Biochemist: The site on this DUF892 family protein from an Acholeplasmataceae bacterium is mostly helical, with greasy side chains lying beside charged ones. How does a nanobody cover the hydrocarbon without stranding a charge?

The target is: MRKFTESENIAISGILKIEGLSLAFARVLKPIIDDIDLKKLLETGILEHEGRINALKKIIEDCGKGGVES

The starting nanobody is: QVQLVESGGGVVQTGDSLMLSCTVSGHTFSNYILGWFRQTPRKQREFVAAISWNGIPIIYGNSVKGRFTVSRDNAKNMVYLRMNSLKPEDTAVYFCAVIEYEIDGDDVDVKDVYWGQGTQVTVSS

Modelled complex:
Amino acid sequence: MRKFTESENIAISGILKIEGLSLAFARVLKPIIDDIDLKKLLETGILEHEGRINALKKIIEDCGKGGVES
Amino acid sequence: QVQLVESGGGVVQTGDSLMLSCTVSGHTFSNYILGWFRQTPRKQREFVAAISWNGIPIIYGNSVKGRFTVSRDNAKNMVYLRMNSLKPEDTAVYFCAVIEYEIDGDDVDVKDVYWGQGTQVTVSS
Repeated sequence: MRKFTESENIAISGILKIEGLSLAFARVLKPIIDDIDLKKLLETGILEHEGRINALKKIIEDCGKGGVES
Repeated sequence: QVQLVESGGGVVQTGDSLMLSCTVSGHTFSNYILGWFRQTPRKQREFVAAISWNGIPIIYGNSVKGRFTVSRDNAKNMVYLRMNSLKPEDTAVYFCAVIEYEIDGDDVDVKDVYWGQGTQVTVSS
């Protein structure tokens, strides 16, 4: 698997930031919301975001850190 | 000091639209979400909508989804709730909130919740 270009590293970093923020928001809201169906929706969303983040981190690990290193 | 001031409440008819505003001032937050909640005398405070600090809606309560839209004007530190197709069941005091959180490694915790005084919305049948 080839190393990522600088543009690809920037895009990957942006995707990770968006997924991380989405995960944080769901984790913040879950204990505050008292609607059980909405809590279940948030829990499902948390698991989905965690899965996508883990998959993306694995892709980065498998390709090494092209363009992130000096 | 953090201050949240809601406005735009009033008495309207079933089917009407109304826009609530919330001015957030005082403290600058790094990690926060903005939200709308509502309260009737006989029920627990109900979640209505949440929006990120950068203006992206996060989630709506099931009873308001499709009818209400949350938005933000970052330049004015304003949060809005546009309420369409209002029903008598929407009658409540509506509260704006800032939900401050912390990130410590992989952990995300609510640090504090700041509430406004609320604005009354009454929907007549």

Structural biologist: All structures and binding outcomes here are computed, and none is measured at the bench. Numbering runs sequentially along each chain, not by an antibody scheme. The nanobody starts with its three CDR loops around the target's Phe25, Val28, Leu29 and Ile32, with framework residues alongside. Each candidate is compared with the reference, the best design so far.

Biochemist: What does I33L+I99N do?

Structural biologist: It is expected to be a weaker binder. In the reference, CDR1's Ile33 rests on target Phe25, Val28 and Leu29, and CDR3's Ile99 on Val28 and Ile32. The candidate has no reliable pose. A polar asparagine may suit that greasy patch poorly, but either mutation could be responsible.

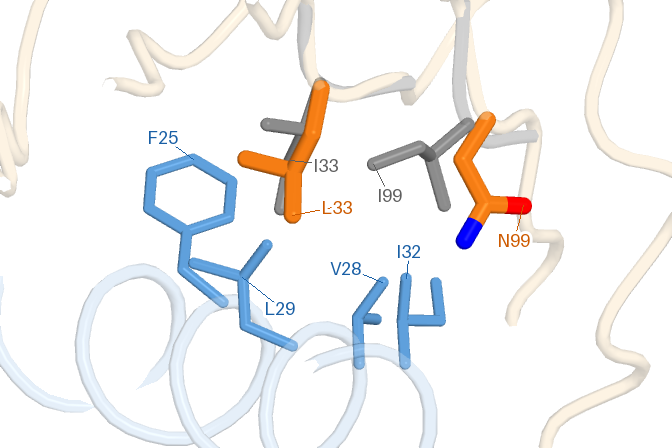
I33L+I99N overlaid on the reference pose near target Phe25, Val28, Leu29 and Ile32, with old side chains gray, new ones orange and target residues blue. Only one of the repeated predictions is pictured each time, with dashes for its possible hydrogen bonds; the description keeps to bonds found in a majority of the models.

Biochemist: And I33M+I58L?

Structural biologist: Predicted affinity decreases. Binder Ile33 and CDR2's Ile58 both lie against target Phe25 and Leu29, and their replacements leave the pose uncertain. Both remain hydrophobic, so shape may matter.

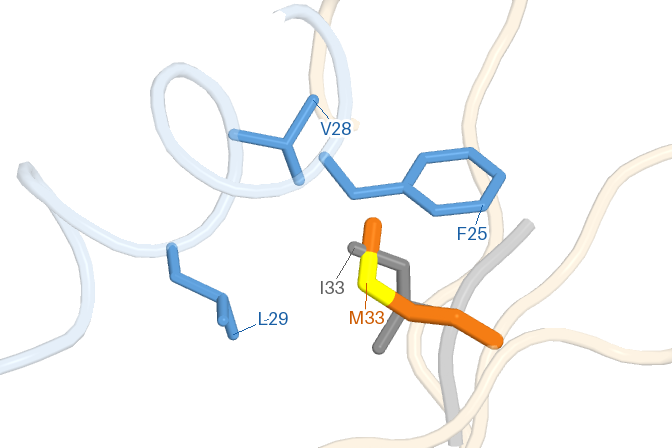
I33M beside target Phe25, Val28 and Leu29.

Biochemist: What about I99L alone?

Structural biologist: That is computed to be unfavorable, with no dependable placement. Leucine only moves a branch, suggesting that the fit against target Val28 and Ile32, or the loop's conformation, prefers isoleucine's branching near the backbone.

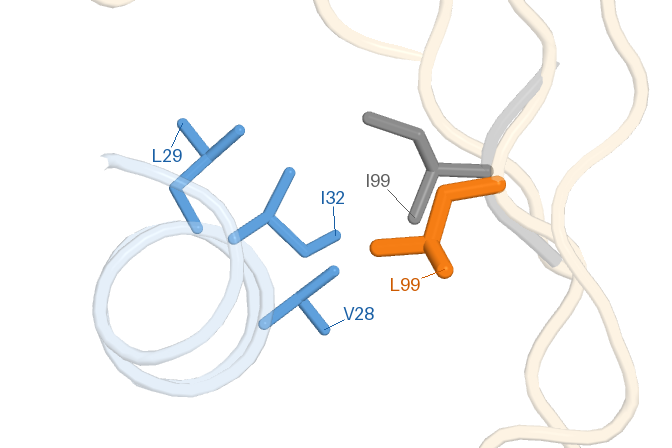
I99L overlaid on the reference pose by target Val28, Leu29 and Ile32.

Biochemist: How does I33W+W53V fare?

Structural biologist: It is expected to hurt, and the docking is unresolved. Tryptophan could crowd binder position 33, while valine removes the CDR2 ring that touched target Phe25. Their effects can't be separated.

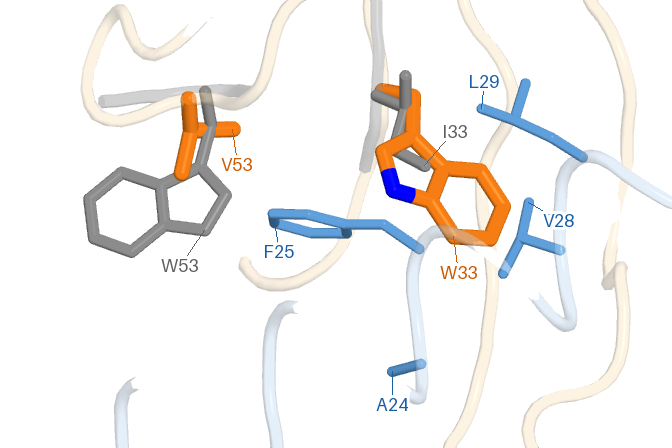
I33W+W53V overlaid on the reference pose near target Ala24, Phe25, Val28 and Leu29.

Biochemist: And I58T+V110I?

Structural biologist: Predicted affinity increases, making this the reference. Binder Thr58 gives up target Leu29 and only grazes Phe25, while CDR3's Ile110 keeps valine's contacts with Val28 and Ile32. The binder's Pro57 and Ile59 now meet Phe25, and its Tyr101 shifts from Phe25 to Ala24. That repacking may explain the gain, though neither mutation is isolated.

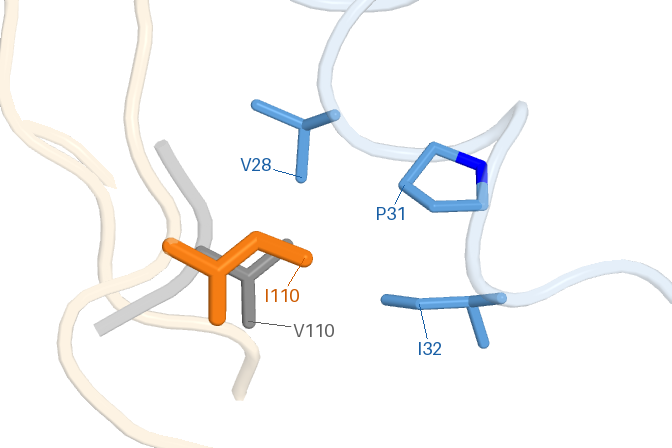
V110I beside target Val28, Pro31 and Ile32.

Biochemist: What happens with P57L?

Structural biologist: It is expected to be a much stronger binder and becomes the reference. This CDR2 proline touched only target Phe25, whereas leucine also reaches Leu21 and Ser22, plausibly burying more of the helix. Framework Phe47 also gains a backbone hydrogen bond to target Asp34.

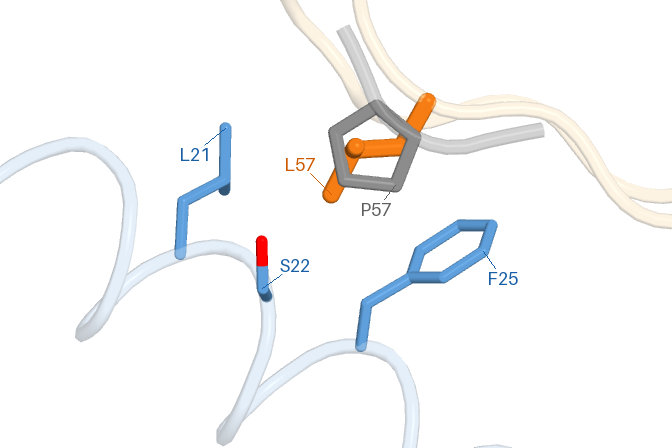
P57L with target Leu21, Ser22 and Phe25.

Biochemist: What of A50Y+V108A?

Structural biologist: The pair is computed to be strongly unfavorable and yields no trustworthy pose. CDR2's Ala50 sits against target Leu29, perhaps leaving no room for tyrosine. CDR3's Val108 covered target Ala24 and Arg27, and alanine offers less surface.

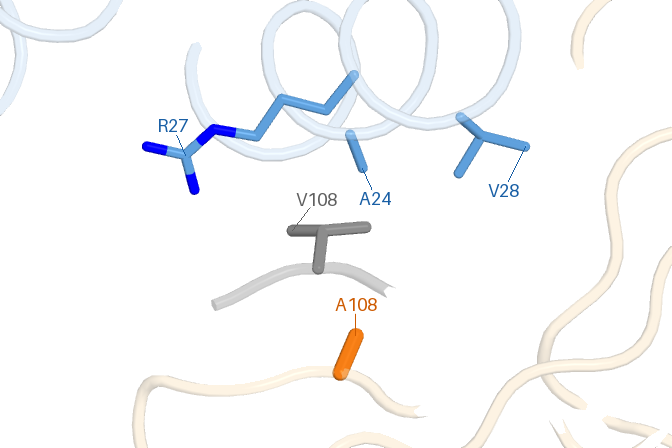
V108A overlaid on the reference pose near target Ala24, Arg27 and Val28.

Biochemist: And I59M?

Structural biologist: Predicted affinity is essentially unchanged, so the reference stays. Methionine keeps isoleucine's contacts with target Phe25, Leu38 and Leu42, and adds the target's Leu29 and Ile33. Binder Asn62 also reaches Leu38. Touching more residues need not mean fitting better.

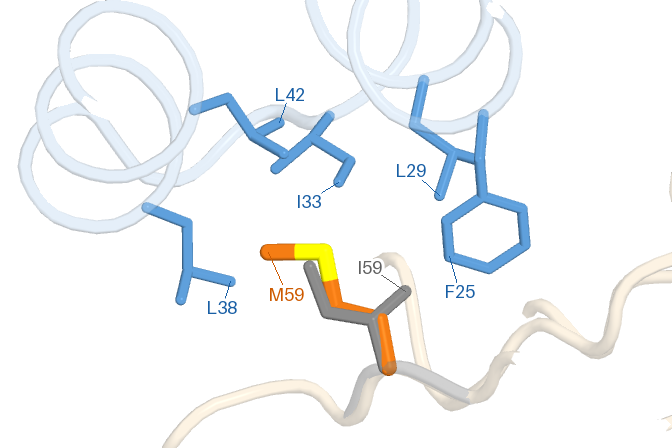
I59M among target Phe25, Leu29, Ile33, Leu38 and Leu42.

Biochemist: How about S52R+L57I?

Structural biologist: This is expected to hurt badly, and the pose becomes unclear. CDR2's small Ser52 lay against target Phe25, where arginine would bring bulk and charge. Isoleucine might also miss leucine's reach toward target Leu21 and Ser22.

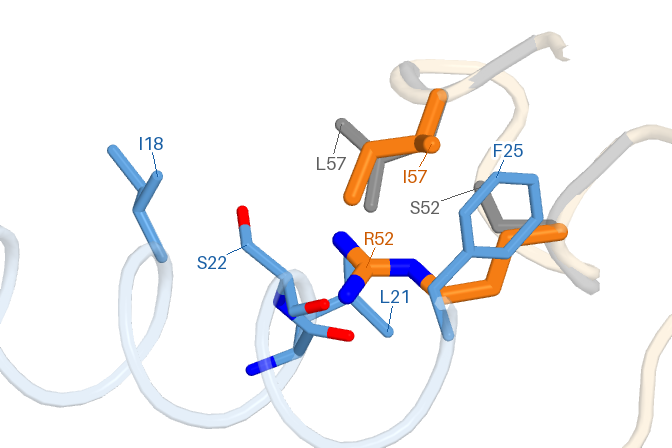
S52R+L57I overlaid on the reference pose by target Ile18, Leu21, Ser22 and Phe25.

Biochemist: And S52L+I59T?

Structural biologist: Predicted affinity decreases. Binder Leu52 adds target Leu21 to serine's Phe25 contact, but Thr59 retains only Phe25, losing Leu38 and Leu42. Uncovering those leucines is a plausible cost, although Leu52 could contribute.

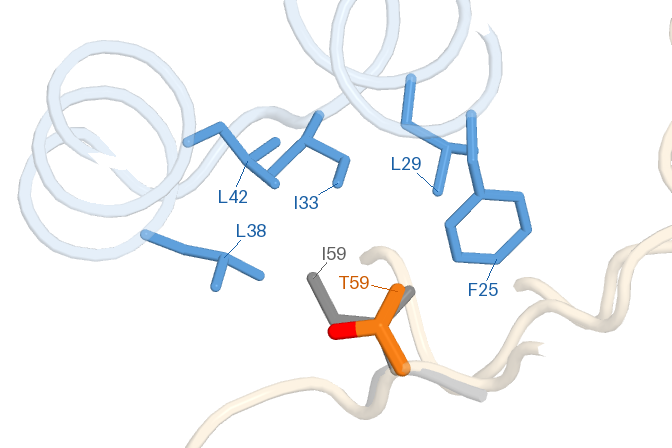
I59T near target Phe25, Leu29, Ile33, Leu38 and Leu42.

Biochemist: What does V113Y do?

Structural biologist: It is computed to be unfavorable. This CDR3 valine had no consistent target contact. Tyrosine reaches target Ile32, but binder Ile110 loses it, so the ring may simply displace a neighbor.

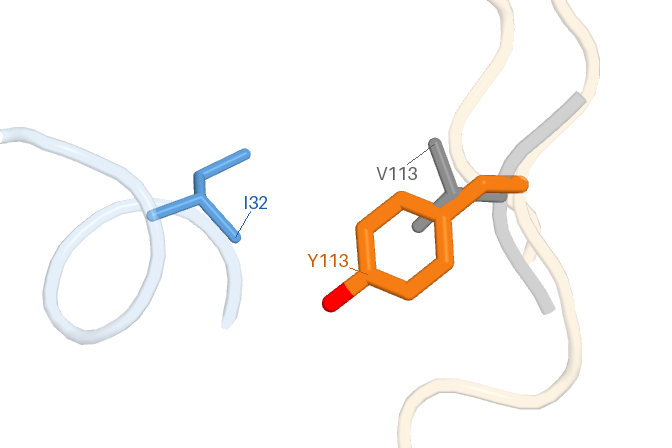
V113Y beside target Ile32.

Biochemist: And I33V+L57V?

Structural biologist: That candidate is expected to be a far weaker binder, with no convincing pose. Both mutations shorten side chains that flank target Phe25, possibly leaving gaps toward Val28 and Leu29 on one side and Leu21 and Ser22 on the other.

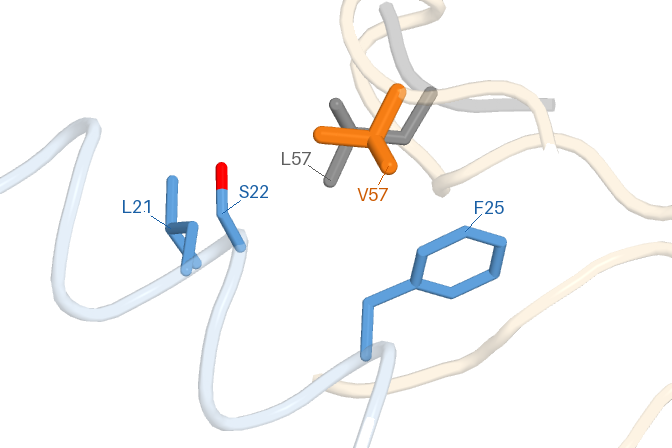
L57V near target Leu21, Ser22 and Phe25.

Biochemist: What about D106M+V108S?

Structural biologist: It is expected to help, and becomes the reference. CDR3's Met106 keeps aspartate's backbone hydrogen bond to target Arg27 and adds packing against Leu23, Glu50 and Ile53. Binder Ser108 keeps target Ala24 but drops Arg27, while Ile99 loses target Val28 and Ile110 loses Ile32. Replacing a charge near Glu50 with a long nonpolar chain may outweigh those losses, but serine's share is unknown.

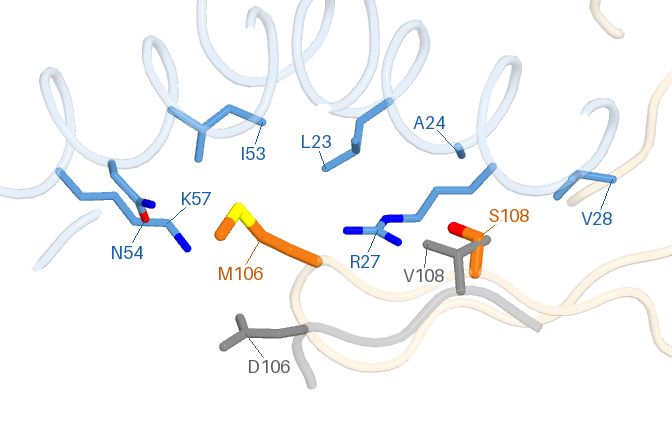
D106M+V108S with target Leu23, Ala24, Arg27, Val28 and Ile53.

Biochemist: And S108E?

Structural biologist: Predicted affinity decreases. Glutamate still touches target Ala24 and forms a salt bridge with Arg27, yet binder Met106 comes away from Leu23, Glu50 and Ile53. The ion pair apparently doesn't repay that lost packing.

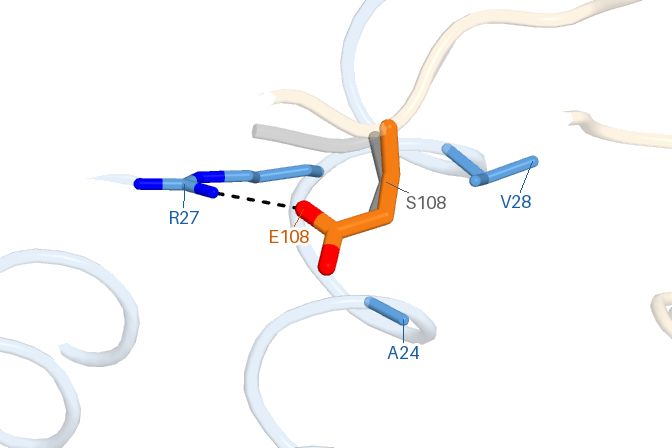
S108E beside target Ala24, Arg27 and Val28.

Biochemist: How does I59P fare?

Structural biologist: It is computed to be highly unfavorable, with no reliable docking. Isoleucine spanned target Phe25, Leu38 and Leu42. Proline is shorter and lacks a backbone NH, so it may also distort CDR2.

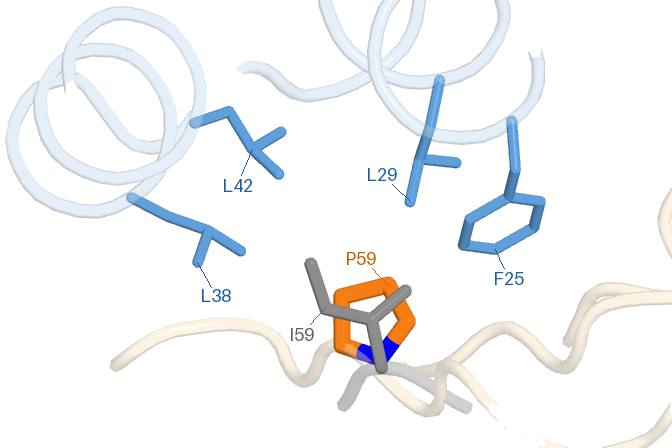
I59P near target Phe25, Leu29, Leu38 and Leu42.

Biochemist: And Y101T+M106N?

Structural biologist: Predicted affinity decreases sharply, and the pose is unresolved. Binder Tyr101 covered target Ala24 and Val28, and Met106 reached Leu23, Glu50 and Ile53. Shorter polar residues probably cover neither patch well, though one mutation could dominate.

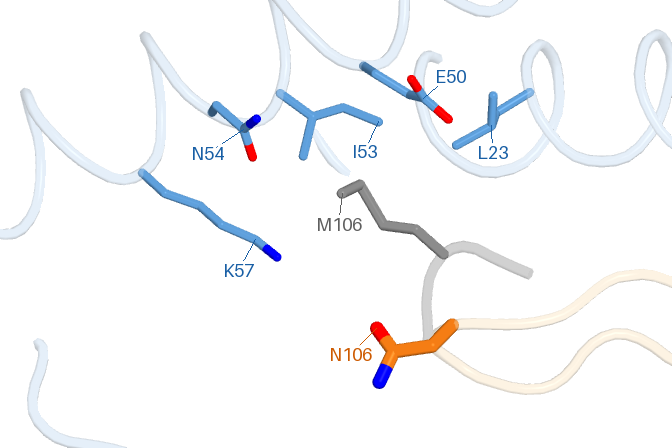
M106N near target Leu23, Glu50 and Ile53.

Biochemist: What of I59Q?

Structural biologist: It is expected to be about neutral, and the reference stands. Glutamine keeps target Phe25 and Leu38 and trades Leu42 for Leu29, while binder Ser108 picks up Arg27. This position seems to accept a polar tip if the chain can still reach Leu38.

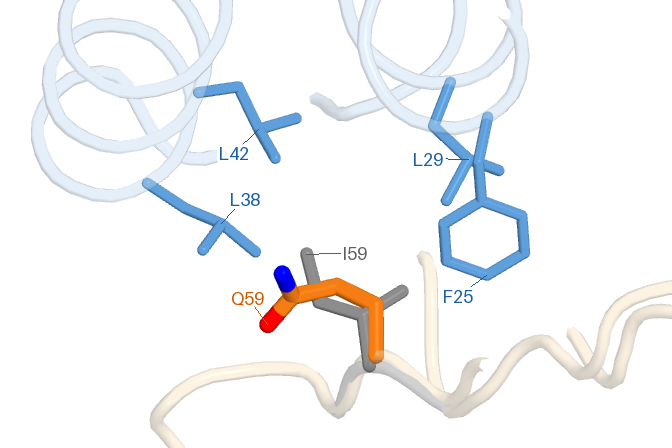
I59Q among target Phe25, Leu29, Leu38 and Leu42.

Biochemist: And I33L+L57Y?

Structural biologist: This is expected to be a much weaker binder. Both positions keep their target partners, and Tyr57 adds a hydrogen bond to the backbone of target Ile18. Binder Ala50 also meets target Phe25, and binder Ile103 meets Ala24. These contacts don't explain the decline.

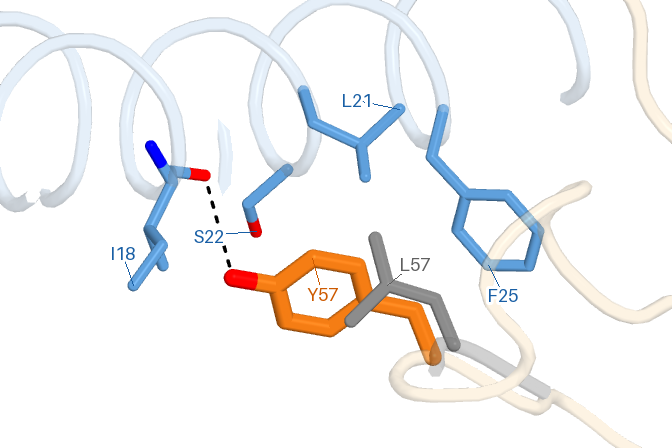
L57Y with target Ile18, Leu21, Ser22 and Phe25.

Biochemist: Which design comes out best overall?

Structural biologist: The one carrying P57L+I58T+D106M+V108S+V110I. It is predicted to be a much stronger binder than the start, with moderate confidence in its interface.

Its sequence is: QVQLVESGGGVVQTGDSLMLSCTVSGHTFSNYILGWFRQTPRKQREFVAAISWNGILTIYGNSVKGRFTVSRDNAKNMVYLRMNSLKPEDTAVYFCAVIEYEIDGMDSDIKDVYWGQGTQVTVSS

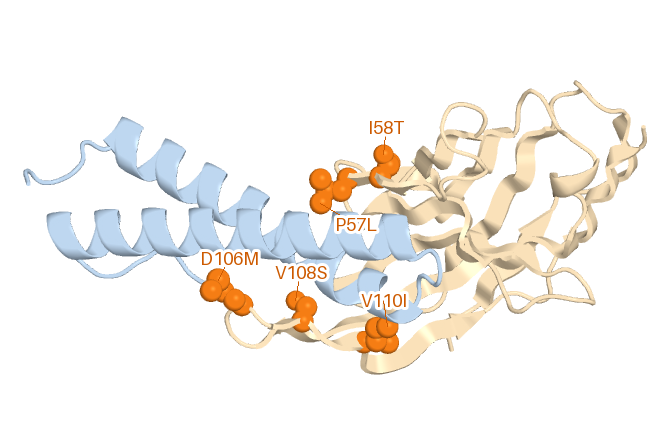
The final complex, with the target pale blue, the binder pale orange and side chains that differ from the start as orange spheres.

Biochemist: So what does this target want from a binder?

Structural biologist: The predictions favor well-fitted nonpolar packing along the helix bearing target Phe25. On the binder, that means leucine at 57 for target Leu21, Ser22 and Phe25, and isoleucine at 99 for Ile32. Binder position 59 needs reach toward target Leu38, which isoleucine, methionine and glutamine all provide.

Judging from paired mutations, they also favor binder Ile33 over target Phe25, Val28 and Leu29, Tyr101 over Ala24 and Val28, Met106 extending to Leu23 and Ile53, and small residues at binder positions 50 and 52. Framework Phe37 and Phe47 cover the target's Ile32, Ile33 and Leu38, though neither is varied.

They argue against proline at binder position 59, and against additions such as Glu108 or Tyr113 that gain a contact while a neighbor loses its packing.